# Substitutions at the interface between an antibody Fv and CsgE

The surface covered by the binder lay mainly on the β-strands of CsgE, a curli production assembly/transport component from Gammaproteobacteria. It presented exposed aromatic and aliphatic side chains interspersed with arginines. All structures and effects on binding described here were computed, and none was measured.

Target sequence: MSRALLAVVALCCALGSHARAGEDEIMGFIVDSTISHIGREFYRSFSDRLRDTSKLDFNLVVRERPDARWGSLVWVEYERNVVYRQFLRPNTSQLQDEARAAADLVLEAIAQQKLQRLLQDTHDLERDEI

Starting Fv: VH: QVQLQESGPGLVKPSETLSLTCTVSGFSLKSNDVHWVRQAPGKGLEWLGVIYRNGTPFYNTPFTSRLTISVDTSKNQFSLKLSSVTAADTAVYYCAREYDNVIEHWGQGTLVTVSS VL: EIVLTQSPDFQSVTPKEKVTITCRASQSVGYFLHWYQQKPDQSPKLLIKHASKLQSGIPSRFSGSGSGTDFTLTINSLEAEDAATYYCQQDYGFQDTFGQGTKLEIK

Predicted structure:
Amino acid sequence: MSRALLAVVALCCALGSHARAGEDEIMGFIVDSTISHIGREFYRSFSDRLRDTSKLDFNLVVRERPDARWGSLVWVEYERNVVYRQFLRPNTSQLQDEARAAADLVLEAIAQQKLQRLLQDTHDLERDEI
Amino acid sequence: QVQLQESGPGLVKPSETLSLTCTVSGFSLKSNDVHWVRQAPGKGLEWLGVIYRNGTPFYNTPFTSRLTISVDTSKNQFSLKLSSVTAADTAVYYCAREYDNVIEHWGQGTLVTVSS
Amino acid sequence: EIVLTQSPDFQSVTPKEKVTITCRASQSVGYFLHWYQQKPDQSPKLLIKHASKLQSGIPSRFSGSGSGTDFTLTINSLEAEDAATYYCQQDYGFQDTFGQGTKLEIK
């Protein structure tokens, strides 16, 4: 590669990095409403997975109902819809894998809900034309 | 096509164990939560318990000491065992699948009668 | 532990009339309240999930409303095939519970 080509590639990379770091749109957030160790470990792995695998252009609430004996009921809300719900045992050895699977399921549920809303809006527009 | 089918003995003697199997198709037990619900003749629906896709069961409080729900993913089956039955356990037993976080798909139900 | 109380237990209704069935929870269940229809010798059928979301394939004459402790199922213009028993169900608690049921008959 010529020195001139390397300089152009380096400049383009620097501009691209600067543009990403600049006036970024406000990303969605994932509200942590968990209180137990189980809930907080789930939240961490769940939110890390979502940030790694999506644009995070949505808002979620992660909720928990802990029980000292049985573990925790954990669920995720998207626009007042439950898009994930699972009972998690106190044993944390599988929490990371469960949280990552939950993130993947939630992304799919959000995509399906957005599609359902689009189809419903199209149907309402057709009715209005009558 | 999602299907659930209950099977097991229709008659069980008092004090014995009621044992039912639900055979499923059209979905995986590894990725779906499944439930047992019963209905005594002429009465309302009573939730018995769930087994979550991670293998964790959870039972309705009155049944905690008598009820076991288990899964065999290789056979596409999950089961119910209810020990020490009485006439009060006579009911139609339904297996059901949770879809989109709500119980939606039901088996046809099977009547189990507890009688001498 | 969370008790759902439906009202009325039974109602005889003239076709094309509006029917309202209520479900009251002993403590808040948020939007975690669902409605089922059960016809004789049939399995329950999900009508409405999360208080107000009509299931695909369910006629638009059915609607649900409410949150927290007070919920309503409405049938705006009753048809003969709507004769059935209706149940509310919550899944907010660790144990699911069903209401005692509301039986609708056609006059």

Numbering is sequential along each chain and follows no antibody scheme. Binder residues are labelled heavy or light.

In the starting model, CDR-H2 lay over CsgE Gln86 and Phe87, while CDR-H3 hydrogen-bonded to the backbone of CsgE Val82 and Arg85. Light-chain aromatics covered CsgE Arg65, Leu73 and Trp75, and light Asp91 and Asp96 formed salt bridges with CsgE Arg85. Each mutant was built on and compared with the reference, meaning the best design up to that point.

## The surface around CsgE Phe87

Light Phe94Tyr, in CDR-L3, was predicted to be damaging. The phenylalanine had rested against CsgE Arg65, Asp67, Leu73 and Phe87, whereas the mutant could not be placed reliably on the target. A longer side chain with a polar tip may fit poorly here, although there were no dependable new contacts to support that inference.

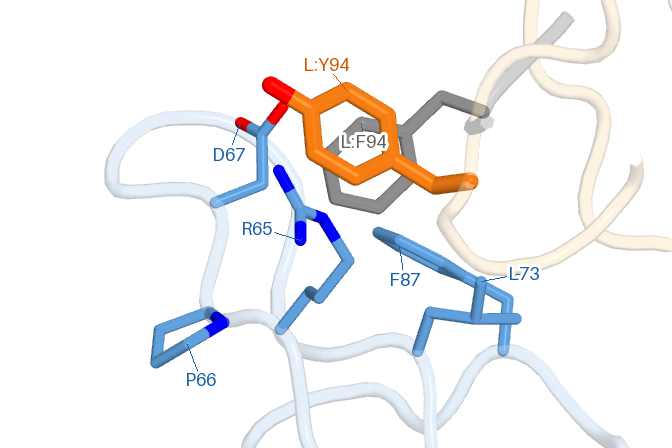
Light Phe94Tyr is shown with CsgE Arg65, Asp67, Leu73 and Phe87, with the old side chain in gray, the new one in orange and target residues in blue. In every panel, a dashed line is a polar contact in that particular model; the text counts only contacts that most of the models share.

Heavy Arg53Trp, in CDR-H2, was predicted to be tolerated, leaving the reference unchanged. The arginine had only grazed the target, while the indole packed against Glu98 and Ala101 on a CsgE helix. Neighbouring heavy Asn54 exchanged its hydrogen bond to the CsgE Phe87 backbone for one to CsgE Glu98, and heavy Thr56 and Phe58 lost some packing. These gains and losses plausibly cancelled.

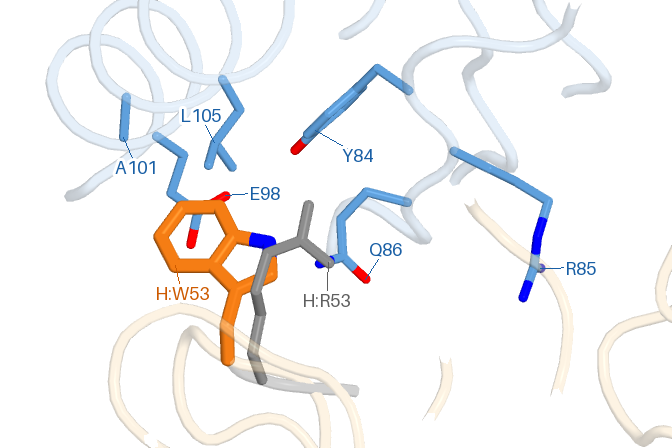
Heavy Arg53Trp is shown with CsgE Tyr84, Arg85, Gln86, Glu98, Ala101 and Leu105.

The prediction for heavy Phe58Ile was neutral, and the substitution was not kept. The ring had touched CsgE Trp70 and Phe87, of which isoleucine retained only Phe87. A smaller hydrophobic group apparently sufficed in this background.

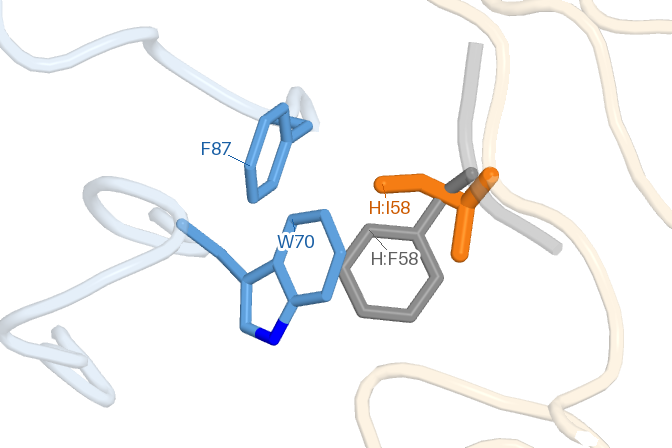
Heavy Phe58Ile is shown beside CsgE Trp70 and Phe87.

## The heavy-chain loops CDR-H3 and CDR-H2

Heavy Asn101Gly was predicted to be tolerated, without displacing the reference. This CDR-H3 asparagine had hydrogen-bonded to the backbone of CsgE Val82 and Arg85 and packed against CsgE Val82 and Tyr84. Glycine made only a main-chain hydrogen bond with that valine. Some packing was also lost elsewhere, but new contacts from heavy Tyr52 to CsgE Arg85 and from heavy Asn54 to CsgE Gln86 may have compensated.

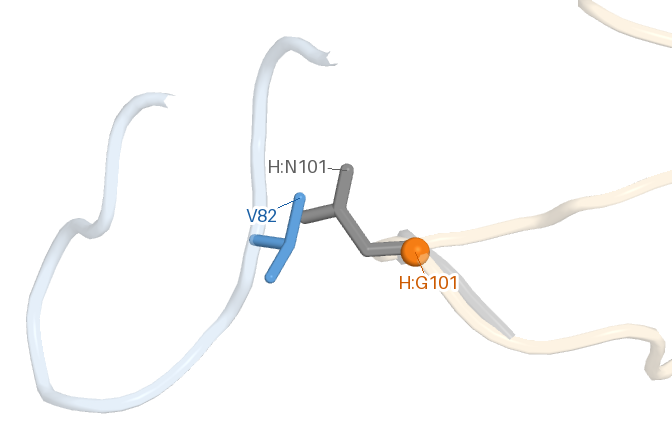
Heavy Asn101Gly is shown at CsgE Val82, with the old binder superposed on the new pose.

At the adjacent position, heavy Val102Leu left predicted binding essentially unchanged and was set aside. Neither side chain made a persistent contact with CsgE. Packing shifted a little in other loops, but the extra methylene seemingly had no target surface to cover.

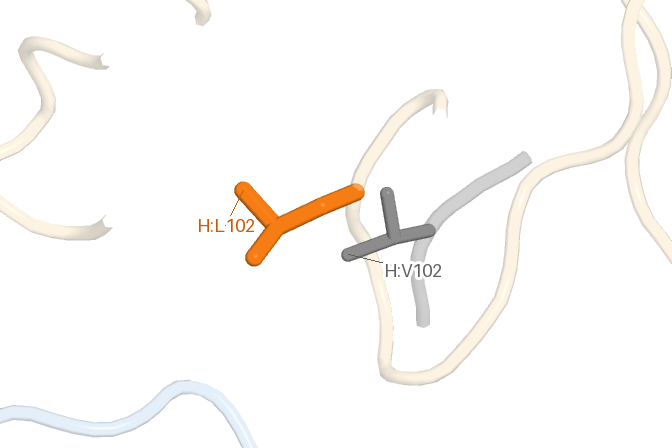
Heavy Val102Leu is shown with no CsgE residue near enough to be drawn.

Heavy Asn54Arg, in CDR-H2, was predicted to be strongly advantageous, and this mutant became the reference. The asparagine's hydrogen bond to the CsgE Phe87 backbone gave way to packing and a salt bridge with CsgE Glu98. Heavy Arg53 also paired with that glutamate, and light Tyr31 gained a hydrogen bond to CsgE Trp75. The long, positively charged side chain probably helped by reaching an acidic patch on the helix beside the strands.

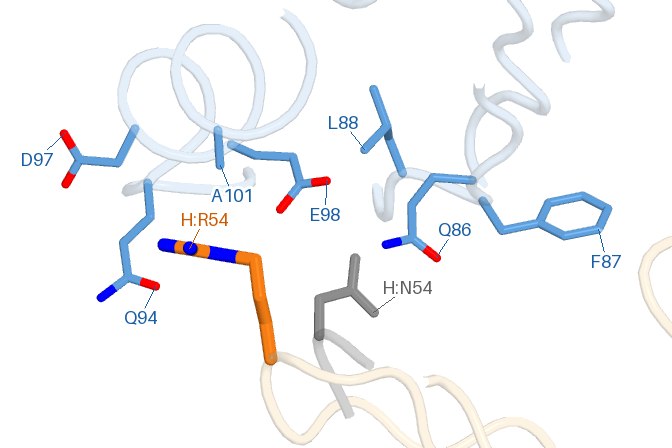
Heavy Asn54Arg is shown among CsgE residues including Phe87, Asp97, Glu98 and Ala101.

## Side chains over the strands and adjoining loops

For light Tyr31Trp, in CDR-L1, the predicted effect was strongly damaging. The tyrosine had hydrogen-bonded to CsgE Trp75 and Glu77. Tryptophan lay against CsgE Glu77, Arg80 and Val82 but made neither bond. The salt bridge from heavy Arg53 and the bond from heavy Asn101 to the CsgE Arg85 backbone also disappeared. This suggested that a larger ring could not replace the phenolic hydroxyl and may have disturbed the seating of the Fv.

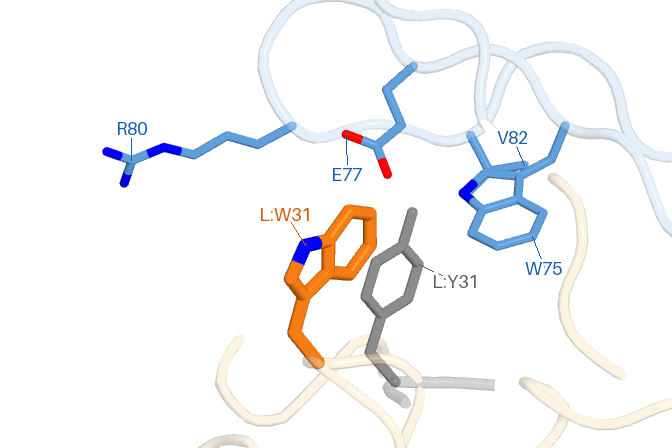
Light Tyr31Trp is shown with CsgE Trp75, Glu77, Arg80 and Val82.

Heavy Tyr52Glu was predicted to be tolerated but was not carried forward. The tyrosine had packed against CsgE Gln86 and Phe87, which glutamate scarcely reached. The contacts did not explain why this loss had no apparent cost.

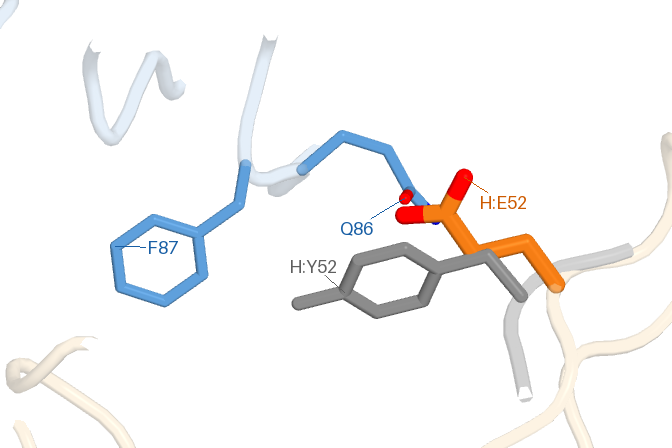
Heavy Tyr52Glu is shown beside CsgE Gln86 and Phe87.

Light Phe94Pro was advantageous in the prediction and joined heavy Asn54Arg in the reference. By this stage the phenylalanine contacted CsgE Asp67, Trp70 and Phe87. Proline kept the aromatic partners and no longer touched the aspartate. Its compact ring is well suited to lying against aromatic faces and may also have stiffened CDR-L3. Together with the tyrosine result, this suggested a preference for a small nonpolar residue.

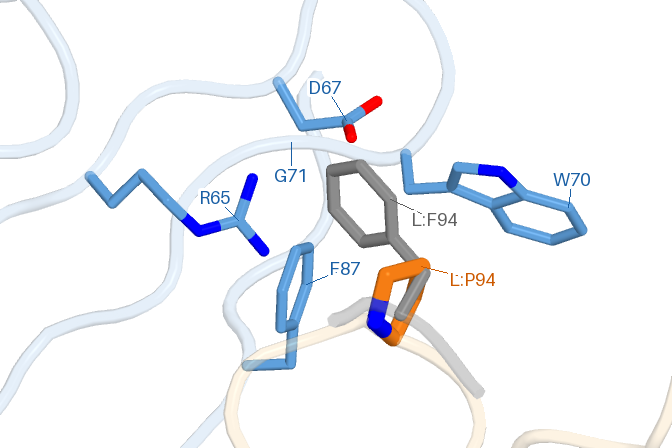
Light Phe94Pro is shown with CsgE Arg65, Asp67, Trp70, Gly71 and Phe87.

Heavy Thr56Phe was predicted to be severely damaging. The threonine had only brushed CsgE Arg89, yet the mutant yielded no trustworthy binding geometry. The loss of so marginal a contact seemed an unlikely cause, and the bulky ring may instead have crowded the interface or altered the shape of CDR-H2.

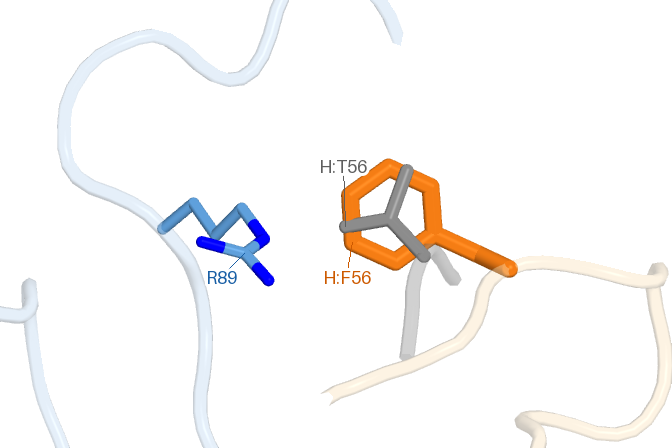
Heavy Thr56Phe is shown near CsgE Arg89, with the mutant superposed on the reference pose.

The prediction for light Phe32Val was also severely damaging. This CDR-L1 ring had spanned CsgE Trp75, Val82 and Arg85, and with valine in its place the position of the Fv became uncertain. A short, branched side chain probably could not fill the space among these residues.

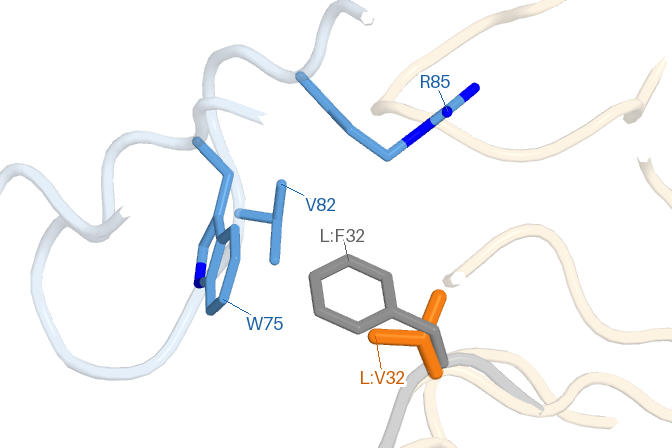
Light Phe32Val is shown with CsgE Trp75, Val82 and Arg85, with the mutant superposed on the reference pose.

## The patches at CsgE Arg65 and Arg89

Light Tyr92Phe, in CDR-L3, was predicted to be advantageous and was incorporated into the reference. Both residues packed against CsgE Arg65, Leu73 and Trp75 and hydrogen-bonded to that arginine through their main chain. Elsewhere, heavy Asp33 gained a hydrogen bond to CsgE Gln86, and heavy Phe58 lost contact with CsgE Trp70. The hydroxyl had no evident partner on the target, so its removal may have lowered the cost of burying the ring.

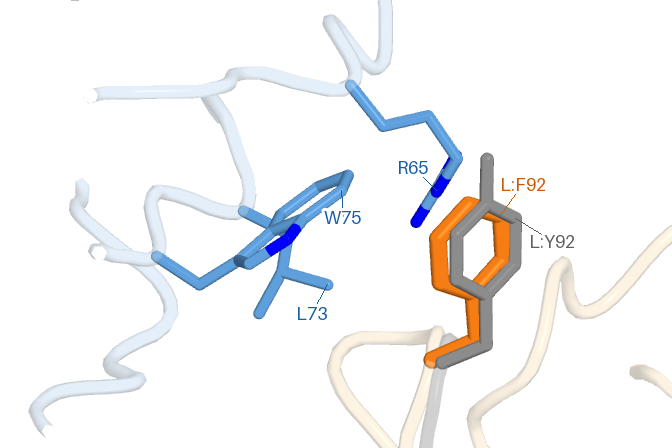
Light Tyr92Phe is shown against CsgE Arg65, Leu73 and Trp75.

Heavy Phe58Leu had a damaging effect on predicted binding. In this reference the phenylalanine lay against CsgE Phe87 and Arg89, whereas leucine touched CsgE Trp70 instead. Heavy Tyr52 lost its hydrogen bond to the CsgE Phe87 backbone, and heavy Arg53 left CsgE Leu105. Since the tolerated isoleucine had preserved packing with CsgE Phe87, that contact may matter more than aromaticity, although the two mutants were made in different backgrounds.

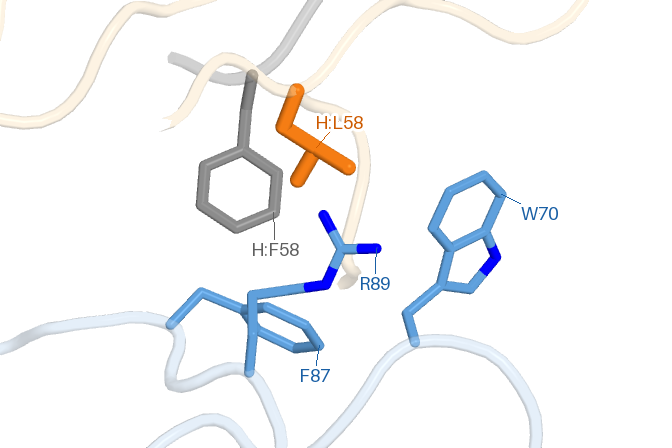
Heavy Phe58Leu is shown with CsgE Trp70, Phe87 and Arg89.

Light Phe92Met was predicted to be tolerated, and the reference kept its phenylalanine. Methionine still packed against CsgE Arg65 but gave up the main-chain hydrogen bond and the contacts with CsgE Leu73 and Trp75. Neighbours appeared to compensate, as the backbone of light Ser28 bonded to CsgE Arg65 and light Phe32 traded CsgE Val82 for Leu73.

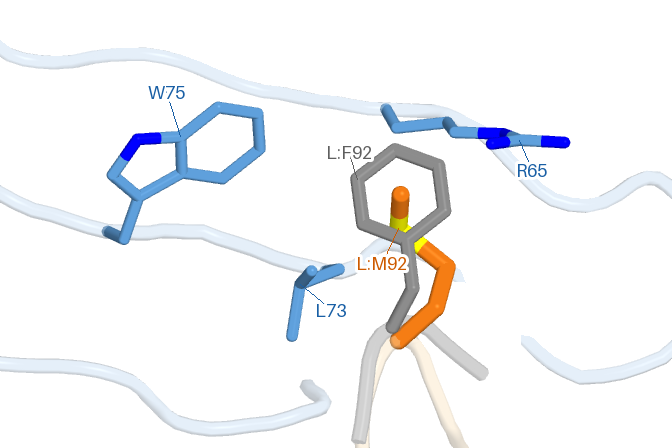
Light Phe92Met is shown against CsgE Arg65, Leu73 and Trp75.

## The segment from CsgE Arg80 to Arg85

Heavy Glu98Trp, in CDR-H3, was predicted to be strongly damaging. The glutamate had formed a salt bridge with CsgE Arg85, against which tryptophan merely packed. Heavy Tyr52 also lost its hold on CsgE Phe87, and heavy Arg54 no longer packed against the target's own Glu98. Both the missing charge and the added bulk may have contributed, and this mutant did not separate them.

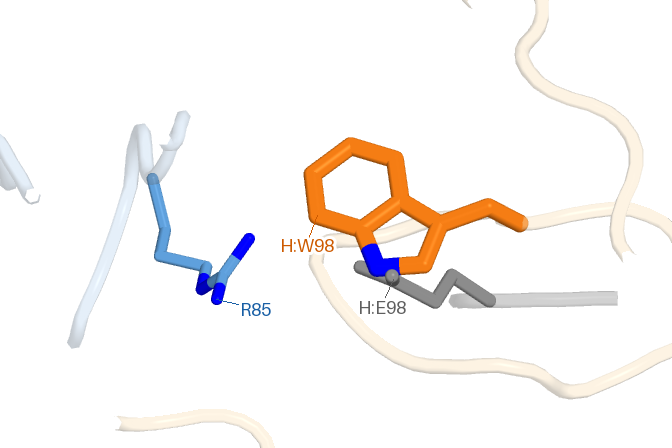
Heavy Glu98Trp is shown beside CsgE Arg85.

Light Lys53Gln, in CDR-L2, was neutral in the prediction and was not adopted. The lysine had hydrogen-bonded to CsgE Asn81 and the backbone of CsgE Arg80, while glutamine made only glancing contact with them. Such peripheral bonds may contribute little because water competes for the same groups.

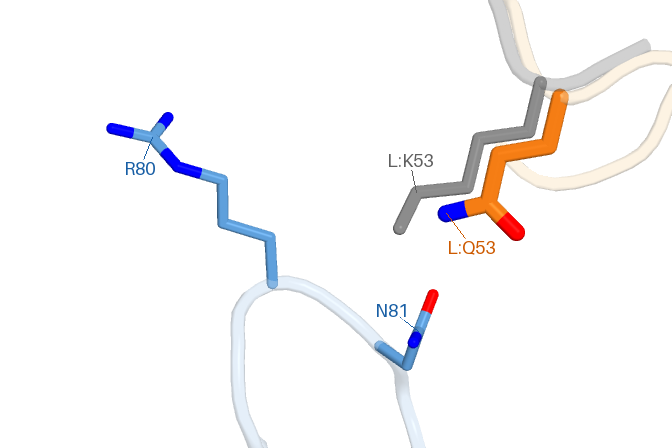
Light Lys53Gln is shown with CsgE Arg80 and Asn81.

## The interface as a whole

The best design combined heavy Asn54Arg with light Tyr92Phe/Phe94Pro. Its interface was modelled with confidence, and its predicted binding was far better than that of the starting Fv.

Final Fv: VH: QVQLQESGPGLVKPSETLSLTCTVSGFSLKSNDVHWVRQAPGKGLEWLGVIYRRGTPFYNTPFTSRLTISVDTSKNQFSLKLSSVTAADTAVYYCAREYDNVIEHWGQGTLVTVSS VL: EIVLTQSPDFQSVTPKEKVTITCRASQSVGYFLHWYQQKPDQSPKLLIKHASKLQSGIPSRFSGSGSGTDFTLTINSLEAEDAATYYCQQDFGPQDTFGQGTKLEIK

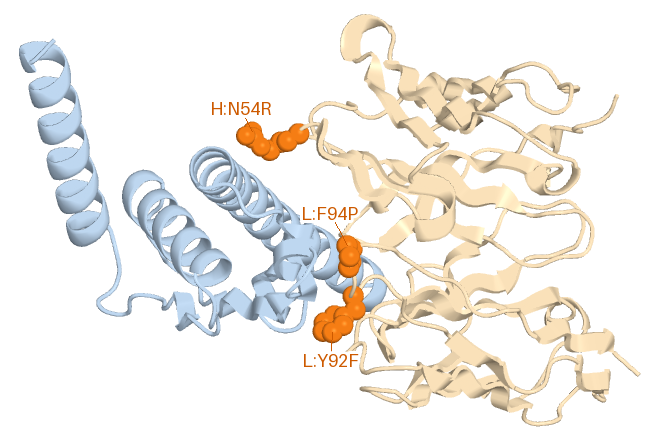
The final complex is shown with CsgE in pale blue, the Fv in pale orange and the side chains that differ from the start as orange spheres.

The predictions favored complementary charge at two sites. CsgE Arg85 was best met by acidic residues, with heavy Glu98 and light Asp91 supplying salt bridges in the final model, although only the former was varied. The helix bearing CsgE Asp97 and Glu98 favored a long basic side chain, arginine, at heavy position 54.

Across the strands, the preferred arrangement was a hydrogen-bonding tyrosine at light 31 and a broad hydrophobic ring at light 32, both facing CsgE Trp75 and Val82. A nonpolar phenylalanine or methionine suited light 92, a compact proline suited light 94, and heavy 58 appeared to need a hydrophobic residue that stayed in contact with CsgE Phe87. Heavy positions 52, 53, 101 and 102 and light position 53 each accepted the one substitution tried, so a visible contact did not always signal an important one.

The predictions argued against bulky rings at heavy 56 and 98, tryptophan at light 31, a short side chain at light 32, leucine at heavy 58 and tyrosine at light 92 or 94. Overall, they favored paired charges and closely fitted nonpolar packing over added bulk.